# Designing a minibinder against ribosomal protein bS20

The binder covers a helical surface of small ribosomal subunit protein bS20 from Prochlorococcus marinus subsp. pastoris. This surface runs from an acidic patch, across a hydrophobic strip, to a region rich in lysine.

Target sequence: MANNKSAKKRIQVAERNRLVNKSYKSTVRTLTKKTLANCEKYKQEPNSDNKDLVLVSVNQAFSLIDKAVKKNVLHKNNGANKKSKINKVVKDFLTSK

Starting 63-residue minibinder: SEKEKRIKRYEKILRNAEKSFRSYENDEKTYKSPKDKKNAKEKKEYTQIRIDEVRKALKEVKQ

The predicted pose of the binder on its target:
């Protein structure tokens, strides 16, 4: 069997990439849910601390999405679409006055 | 101090959002499809709204 070492390396790399991809996608989902919850809290009690929670959680989600694009876990277009979805939701809550 | 930490945090958020804005602005110019141009423009506009809110929050913290 030619390339046994190369084939074994490819299997190990593929599995590591799958686990990394799963971890990033799960964390993006969790941070998105946190952002939505923070937006709802701000809607209920519009104050600077709750606004800080919204702004911070959006940035955390965007930072993770950017890192995932850099690591080729997400394509650039997928990362941008996920950020756009979050921006749309945040806009609705921050500008409701 | 907590004030200084919040200022640094907002300044970083602002830099990241401004970078995203420039990226979407470039996408709007570069994409050939009218649908893709419209999507990039929409993303740019939503990002501008977030920039405005971060700048407002930053101004409030500094006072």
């Amino acid at each position: 069997m030619a390339n046994n070492k190369s084939a074994k390396k490819r299997i190990q790399v593929a599995e590591r990439n799958r686990l990394v991809n799963k971890s990033y996608k799960s964390t993006v989902r969790t941070l998105t849910k946190k952002t939505l919850a923070n937006c709802e809290k701000y809607k209920q009690e519009p104050n600077s601390d709750n606004k800080d929670l919204v702004l911070v959680s959006v940035n955390q989600a965007f930072s993770l999405i950017d890192k995932a694009v850099k690591k080729n876990v997400l394509h650039k277009n997928n990362g941008a679409n996920k950020k756009s979805k979050i921006n749309k939701v945040v806009k609705d809550f921050l500008t409701s006055k | 101090s907590e004030k200084e930490k919040r200022i640094k945090r907002y300044e970083k958020i602002l830099r990241n959002a401004e970078k995203s804005f420039r990226s979407y602005e470039n996408d709007e110019k570069t994409y050939k499809s009218p649908k893709d141009k419209k999507n990039a423009k929409e993303k740019k506009e939503y990002t501008q709204i977030r920039i405005d809110e971060v700048r407002k929050a930053l101004k409030e913290v500094k006072q």

All structures and outcomes here are computed rather than measured, and may be mistaken. Each trial edits the template, meaning the best binder design so far.

## Trial 1

Q: Binder Tyr10, in helix 1, hydrogen-bonds to target Asp52 and touches Leu55. Binder Lys43, in helix 2, rests on target Ala80. What do Y10R and K43Y do?

A: By the model, the design is far more likely to bind, and it becomes the template. In a shifted pose, Arg10 forms a salt bridge with target Asp52 and a hydrogen bond with Ser48. Tyr43 hydrogen-bonds to the backbone of target Ala80 and lies against Lys83. Charge pairing and ring packing may both help, but this trial cannot separate them.

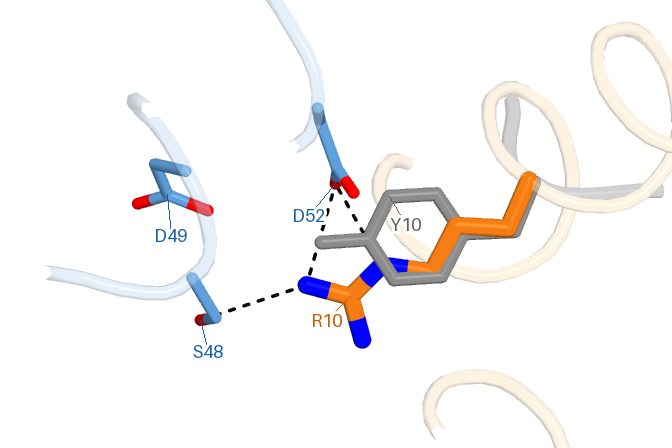
Y10R near target Ser48, Asp49 and Asp52, with the old side chain gray, the new one orange and target residues blue. Each close-up shows one of several predicted models, with close polar atoms joined by dashes; the text counts only contacts that most of the models share.

## Trial 2

Q: Binder Tyr43 contacts target Ala80 and Lys83, while binder Tyr46 lies against target Asn87 and Lys91. How do Y43R and Y46D fare?

A: The model makes binding far less likely. Arg43 hydrogen-bonds to target Asn81, and Asp46 pairs with target Lys91. These polar links apparently cannot repay the loss of the rings and the backbone hydrogen bond.

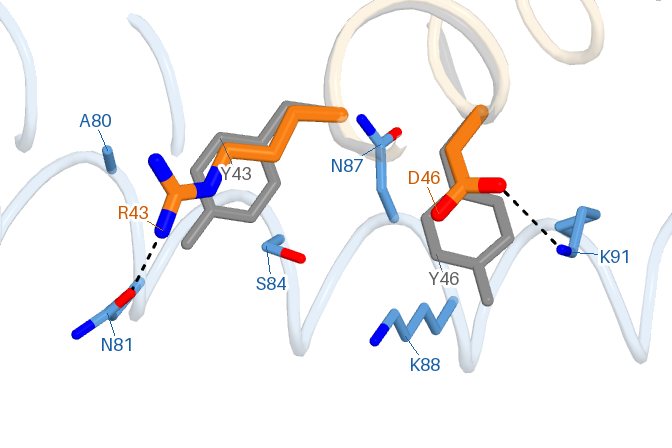
Y43R and Y46D with target Ala80, Asn81, Asn87 and Lys91.

## Trial 3

Q: In helix 2, binder Asp36 and Glu53 form salt bridges with target Lys76 and Lys51, respectively. What follows from D36P and E53N?

A: This variant is much less likely to bind, by the model, and cannot be placed reliably. Both edits remove a charge that complements a lysine, and proline may disturb the helix, so either could be responsible.

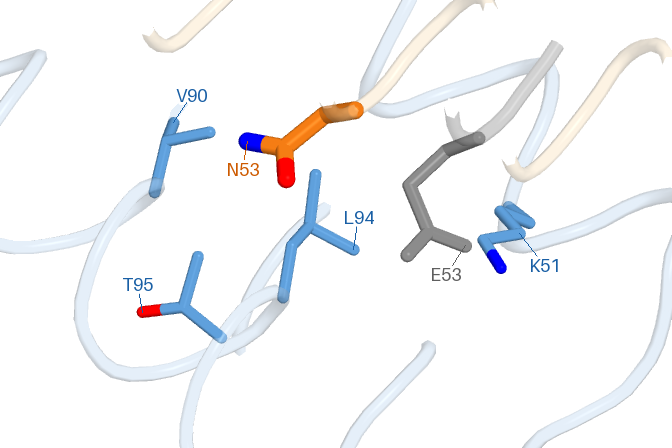
E53N with target Lys51, Leu94 and Thr95.

## Trial 4

Q: Binder Tyr46 touches target Asn87 and Lys91. What does Y46L do?

A: Binding becomes more likely in the model, and the edit joins the template. Leu46 keeps those neighbors and also reaches target Phe62. A branched hydrophobic side chain probably fits beside that ring better than tyrosine does.

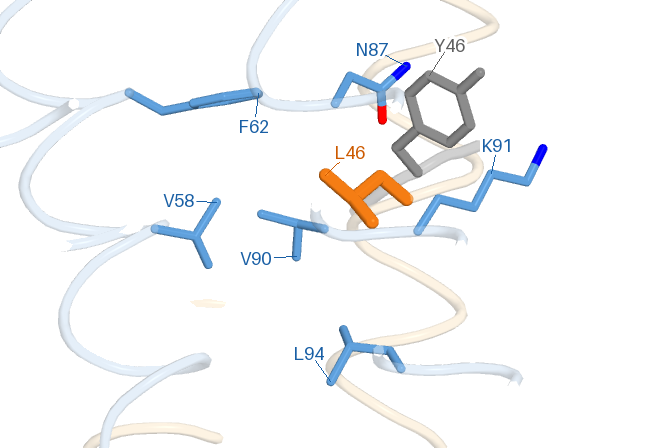
Y46L with target Phe62, Asn87 and Lys91.

## Trial 5

Q: Binder Arg10 now pairs with target Asp49 and Asp52 and hydrogen-bonds to Ser48. What happens with R10N?

A: The modelled chance of binding falls sharply. Asn10 makes only a hydrogen bond to target Asp52, the pose shifts, and binder Arg9 loses its bridge to target Asp49. A short, neutral amide seems a poor substitute for arginine at this acidic patch.

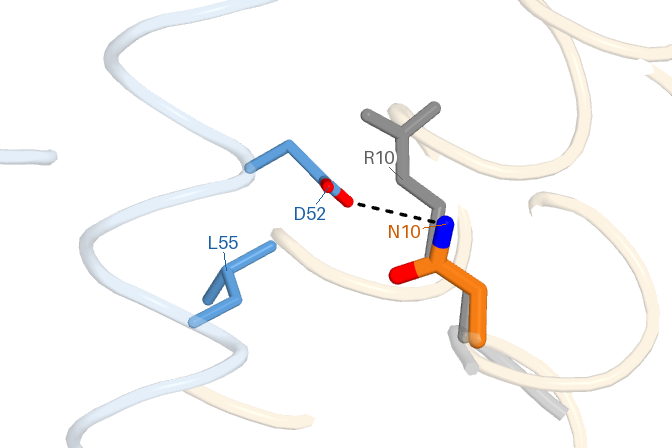
R10N with target Asp52 and Leu55.

## Trial 6

Q: Binder Arg50, in helix 2, lies along target Leu55 and Val58 and hydrogen-bonds to Asn59. How does R50L compare?

A: By the model, it is about as likely to bind, and the template stays. Leu50 touches only target Leu55. This suggests that arginine's charge and hydrogen bond bring little net benefit on this largely hydrophobic stretch.

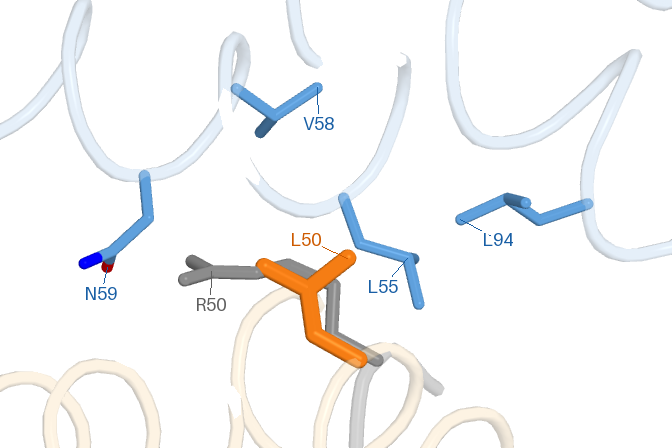
R50L with target Leu55, Val58 and Asn59.

## Trial 7

Q: Binder Arg6, in helix 1, pairs with target Asp49, and binder Leu46 touches target Phe62, Asn87 and Lys91. What do R6N and L46H bring?

A: They leave the design far less likely to bind in the model, with no dependable pose. The cause could be the missing charge, a polar ring at a hydrophobic contact, or both.

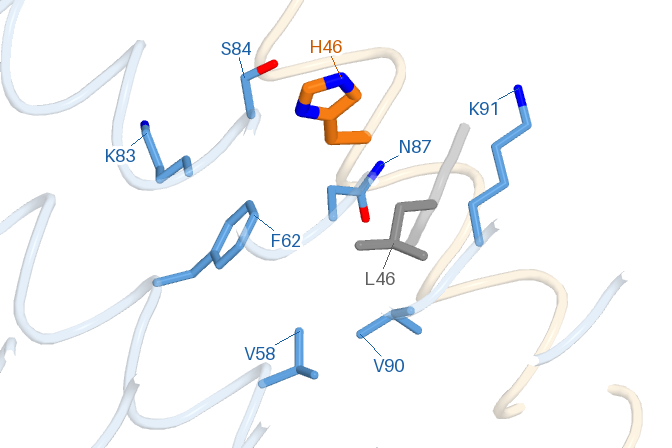
L46H with target Phe62, Asn87 and Lys91.

## Trial 8

Q: Binder Ile49, in helix 2, rests against target Lys91, Leu94 and Thr95, while binder Arg6 bridges to target Asp49. What about R6H and I49H?

A: The model finds binding much less likely and settles on no clear arrangement. Histidine is mostly uncharged yet polar, so it may replace neither arginine's charge nor isoleucine's oily surface. Each edit's share is unknown.

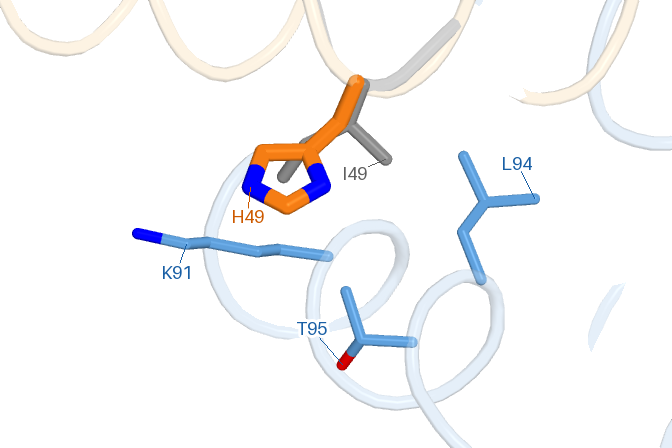
I49H, overlaid on the template's pose, with target Lys91, Leu94 and Thr95.

## Trial 9

Q: Binder Glu53 forms a salt bridge with target Lys51. What is the effect of E53D?

A: The variant is far less likely to bind, according to the model. Asp53 keeps the bridge, while binder Ile49 loses touch with target Lys91 and binder Arg50 meets target Leu94. The shorter reach may matter, but the contacts do not explain so large a drop.

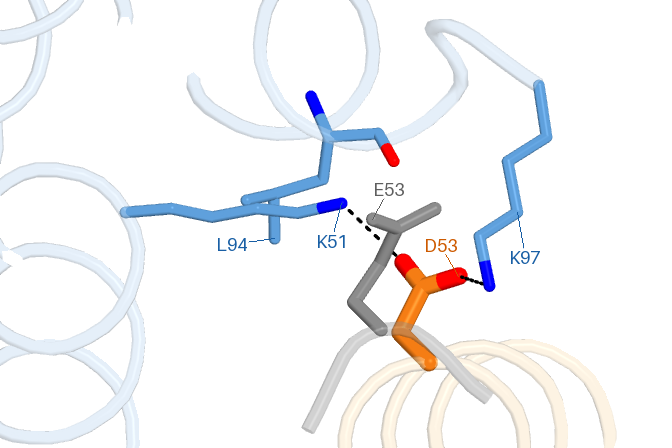
E53D with target Lys51, Leu94 and Lys97.

## Trial 10

Q: Binder Arg9, in helix 1, pairs with target Asp49 and Asp52. Binder Tyr43 touches target Phe62 and Lys83 and bonds to the Ala80 backbone. How do R9K and Y43D fare?

A: Binding is less likely, by the model. The pose moves, Lys9 touches target Val56 without forming salt bridges, and Asp43 hydrogen-bonds to target Ser84 and Asn87. The new contacts may only partly offset the lost charge pairing and ring packing.

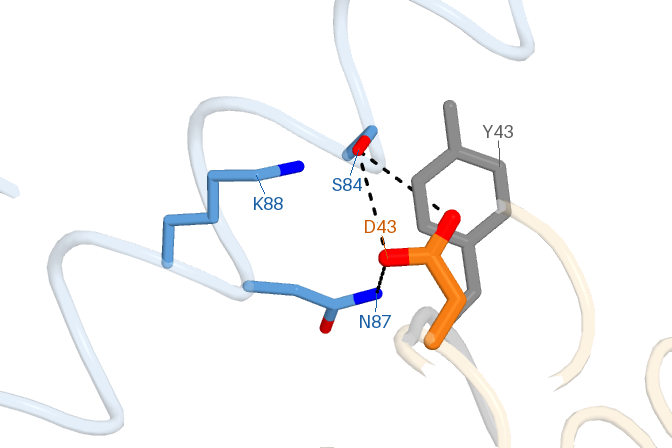
Y43D with target Ser84, Asn87 and Lys88.

## Trial 11

Q: Binder Arg10 engages target Ser48, Asp49 and Asp52. A helical turn away, binder Ile13 sits against target Asp52, Leu55 and Val56. What comes of R10Q and I13E?

A: The model rates this pair far less likely to bind and gives no trustworthy pose. Removing a positive charge and adding a negative one near the aspartates is plausibly unfavorable, as is losing isoleucine's packing.

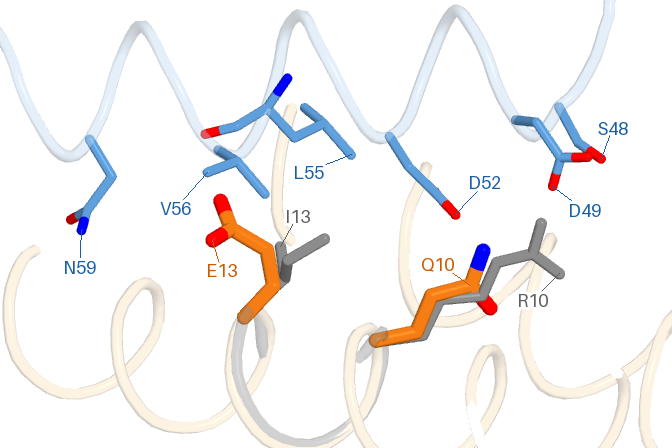
R10Q and I13E, overlaid on the template's pose, with target Asp49, Asp52, Leu55 and Val56.

## Trial 12

Q: Binder Tyr43 meets target Phe62, Lys83 and the backbone of Ala80. What does Y43N do?

A: In the model, the likelihood of binding drops steeply. Asn43 hydrogen-bonds to target Ser84 instead, and binder Arg9 and Arg10 lose their bridges to target Asp49. Tyrosine probably supplies reach and packing area that a small polar residue lacks.

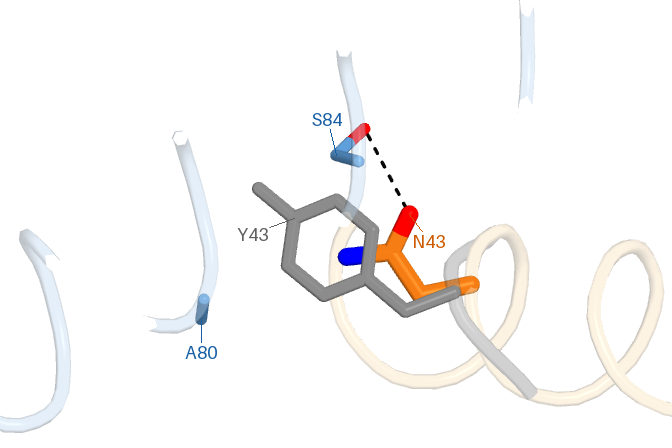
Y43N with target Ala80 and Ser84.

## Trial 13

Q: Binder Ile13 contacts target Asp52, Leu55 and Val56, while binder Asn39, in helix 2, grazes target Ala80 and Ser84. What follows from I13T and N39D?

A: The design is much less likely to bind, by the model. Thr13 keeps target Leu55 and makes a backbone hydrogen bond with Asn59, but loses Asp52 and Val56. Asp39 only brushes target Ala80. Reduced hydrophobic packing is a plausible cause, though the added charge could also contribute.

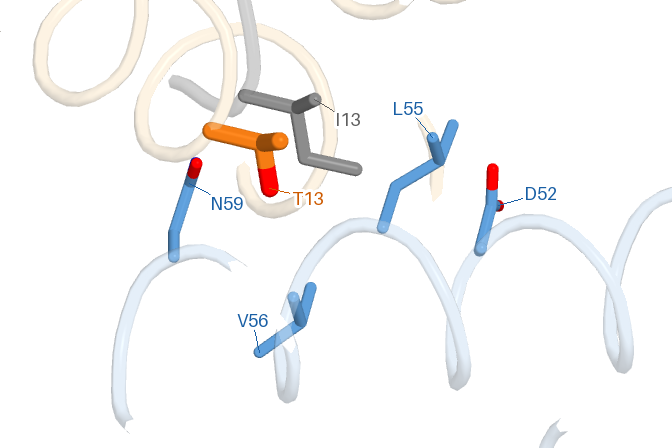
I13T with target Asp52, Leu55, Val56 and Asn59.

## Trial 14

Q: With binder Ile13 against target Asp52, Leu55 and Val56, how does I13H fare alone?

A: Modelled binding becomes far less likely, and the binder's placement is uncertain. A flat, polar ring presumably suits the target's leucine and valine poorly.

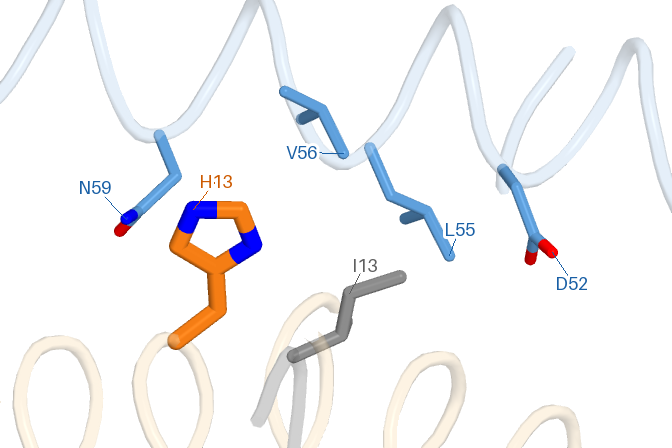
I13H with target Asp52, Leu55, Val56 and Asn59.

## Trial 15

Q: Binder Arg10 contacts target Ser48, Asp49 and Asp52. What happens when R10Y restores the starting residue?

A: The model judges the design far less likely to bind. The pose shifts, and Tyr10 again hydrogen-bonds to target Asp52 and touches Leu55. This reversal isolates one edit from trial 1 and shows that Arg10 matters to the prediction, probably through its charge.

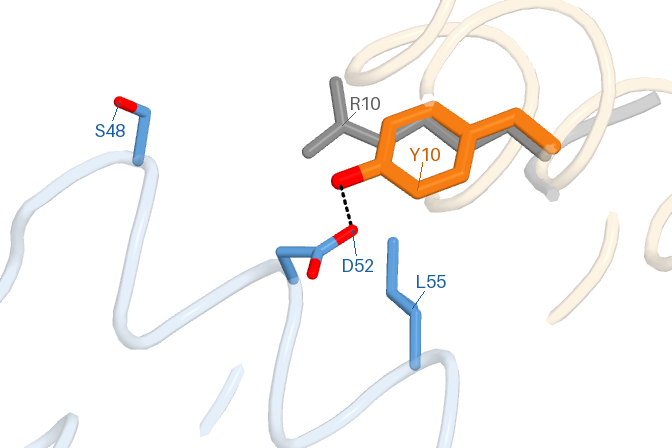
R10Y with target Ser48, Asp52 and Leu55.

## Trial 16

Q: Binder Arg10 bridges target Asp49 and Asp52, while binder Lys44, in helix 2, has no lasting target contact. What do R10L and K44R do?

A: Together they make binding much less likely, by the model. Leu10 scarcely reaches target Asp52, and Arg44 finds no consistent partner. The lost salt bridges are the likelier explanation, although the edits are not separated.

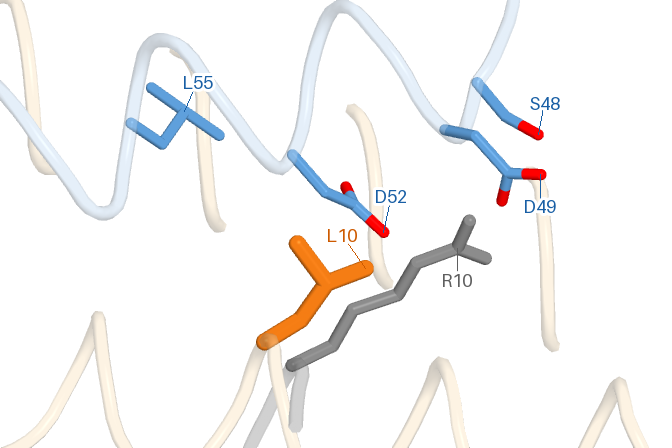
R10L with target Ser48, Asp49 and Asp52.

## Trial 17

Q: Binder Lys56, in helix 2, lacks a regular target partner, while binder Arg10 pairs with the target's aspartates. How do R10L and K56E fare?

A: This design is also far less likely to bind in the model, and no reliable pose emerges. That fits the other replacements of Arg10, though an effect of K56E cannot be excluded.

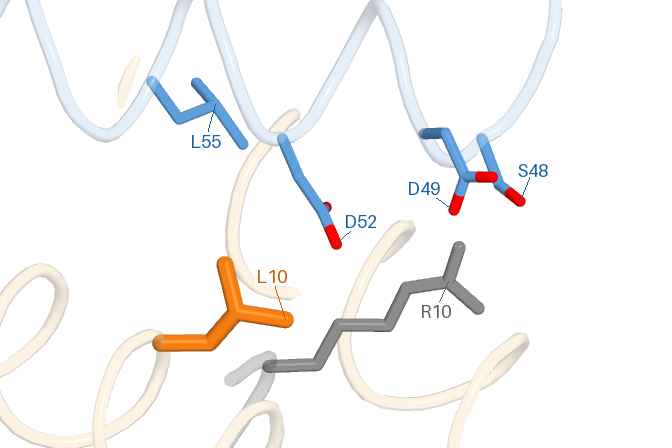
R10L with target Asp49, Asp52 and Leu55.

## Trial 18

Q: Binder Arg50 touches target Leu55 and Val58 and hydrogen-bonds to Asn59. What does R50F do?

A: The design is more likely to bind, by the model, and becomes the template. Phe50 nestles against target Val58, Asn59 and Phe62. As the pose shifts, binder Arg6 gains a bridge to target Asp52, while binder Arg9 and Arg10 release target Asp49. The broad ring reaches target Phe62, which Leu50 does not, and this may explain their different outcomes.

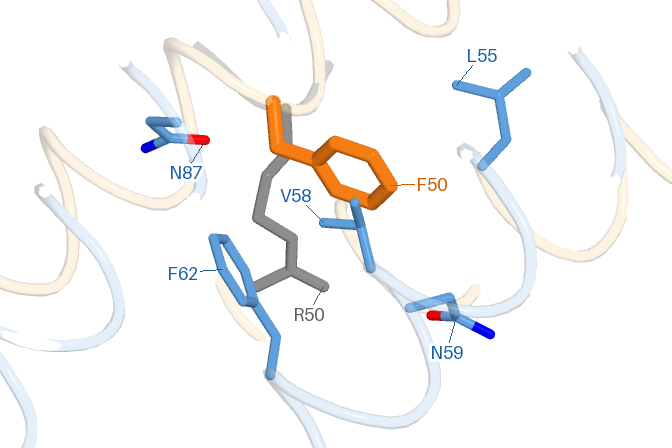
R50F with target Val58, Asn59 and Phe62.

## The final design

The best design comes from trial 18 and carries Y10R, K43Y, Y46L and R50F. By the model, it is far more likely to bind than the start, and its interface is predicted with confidence.

Final sequence: SEKEKRIKRREKILRNAEKSFRSYENDEKTYKSPKDKKNAKEYKELTQIFIDEVRKALKEVKQ

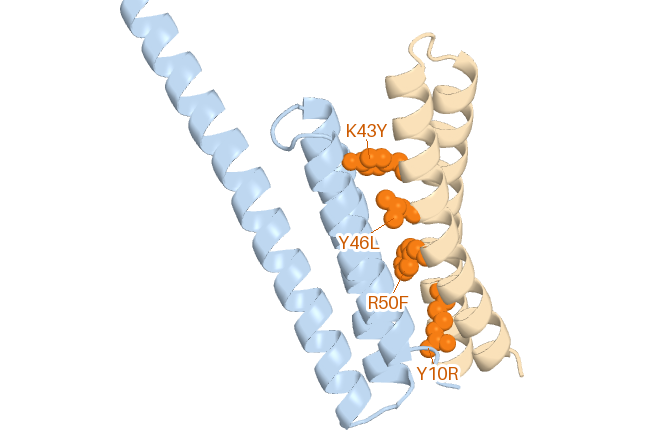
The final complex, with the target pale blue, the binder pale orange and side chains that differ from the start as orange spheres.

## What this target wants from a binder

On binder helix 1, the predictions favor arginines facing target Asp49 and Asp52. The evidence is strongest at position 10, since Arg6 and Arg9 are replaced only alongside other edits. Beside them, position 13 is best served by hydrophobic isoleucine against target Leu55 and Val56.

On helix 2, they favor tyrosine at 43, reaching the target backbone at Ala80, and phenylalanine at 50, against target Val58 and Phe62. Leucine is preferred at 46, where it ends up beside target Ala80, Lys83 and Ser84. Glutamate is preferred to aspartate at 53, although binder Glu60 is the partner of target Lys51 in the final pose. Paired edits give weaker support for keeping binder Asp36 and Ile49.

The predictions argue against neutral residues at binder position 10, polar ones at 13 and small polar ones at 43. In these trials, a new hydrogen bond generally does not make up for lost packing or lost charge pairing.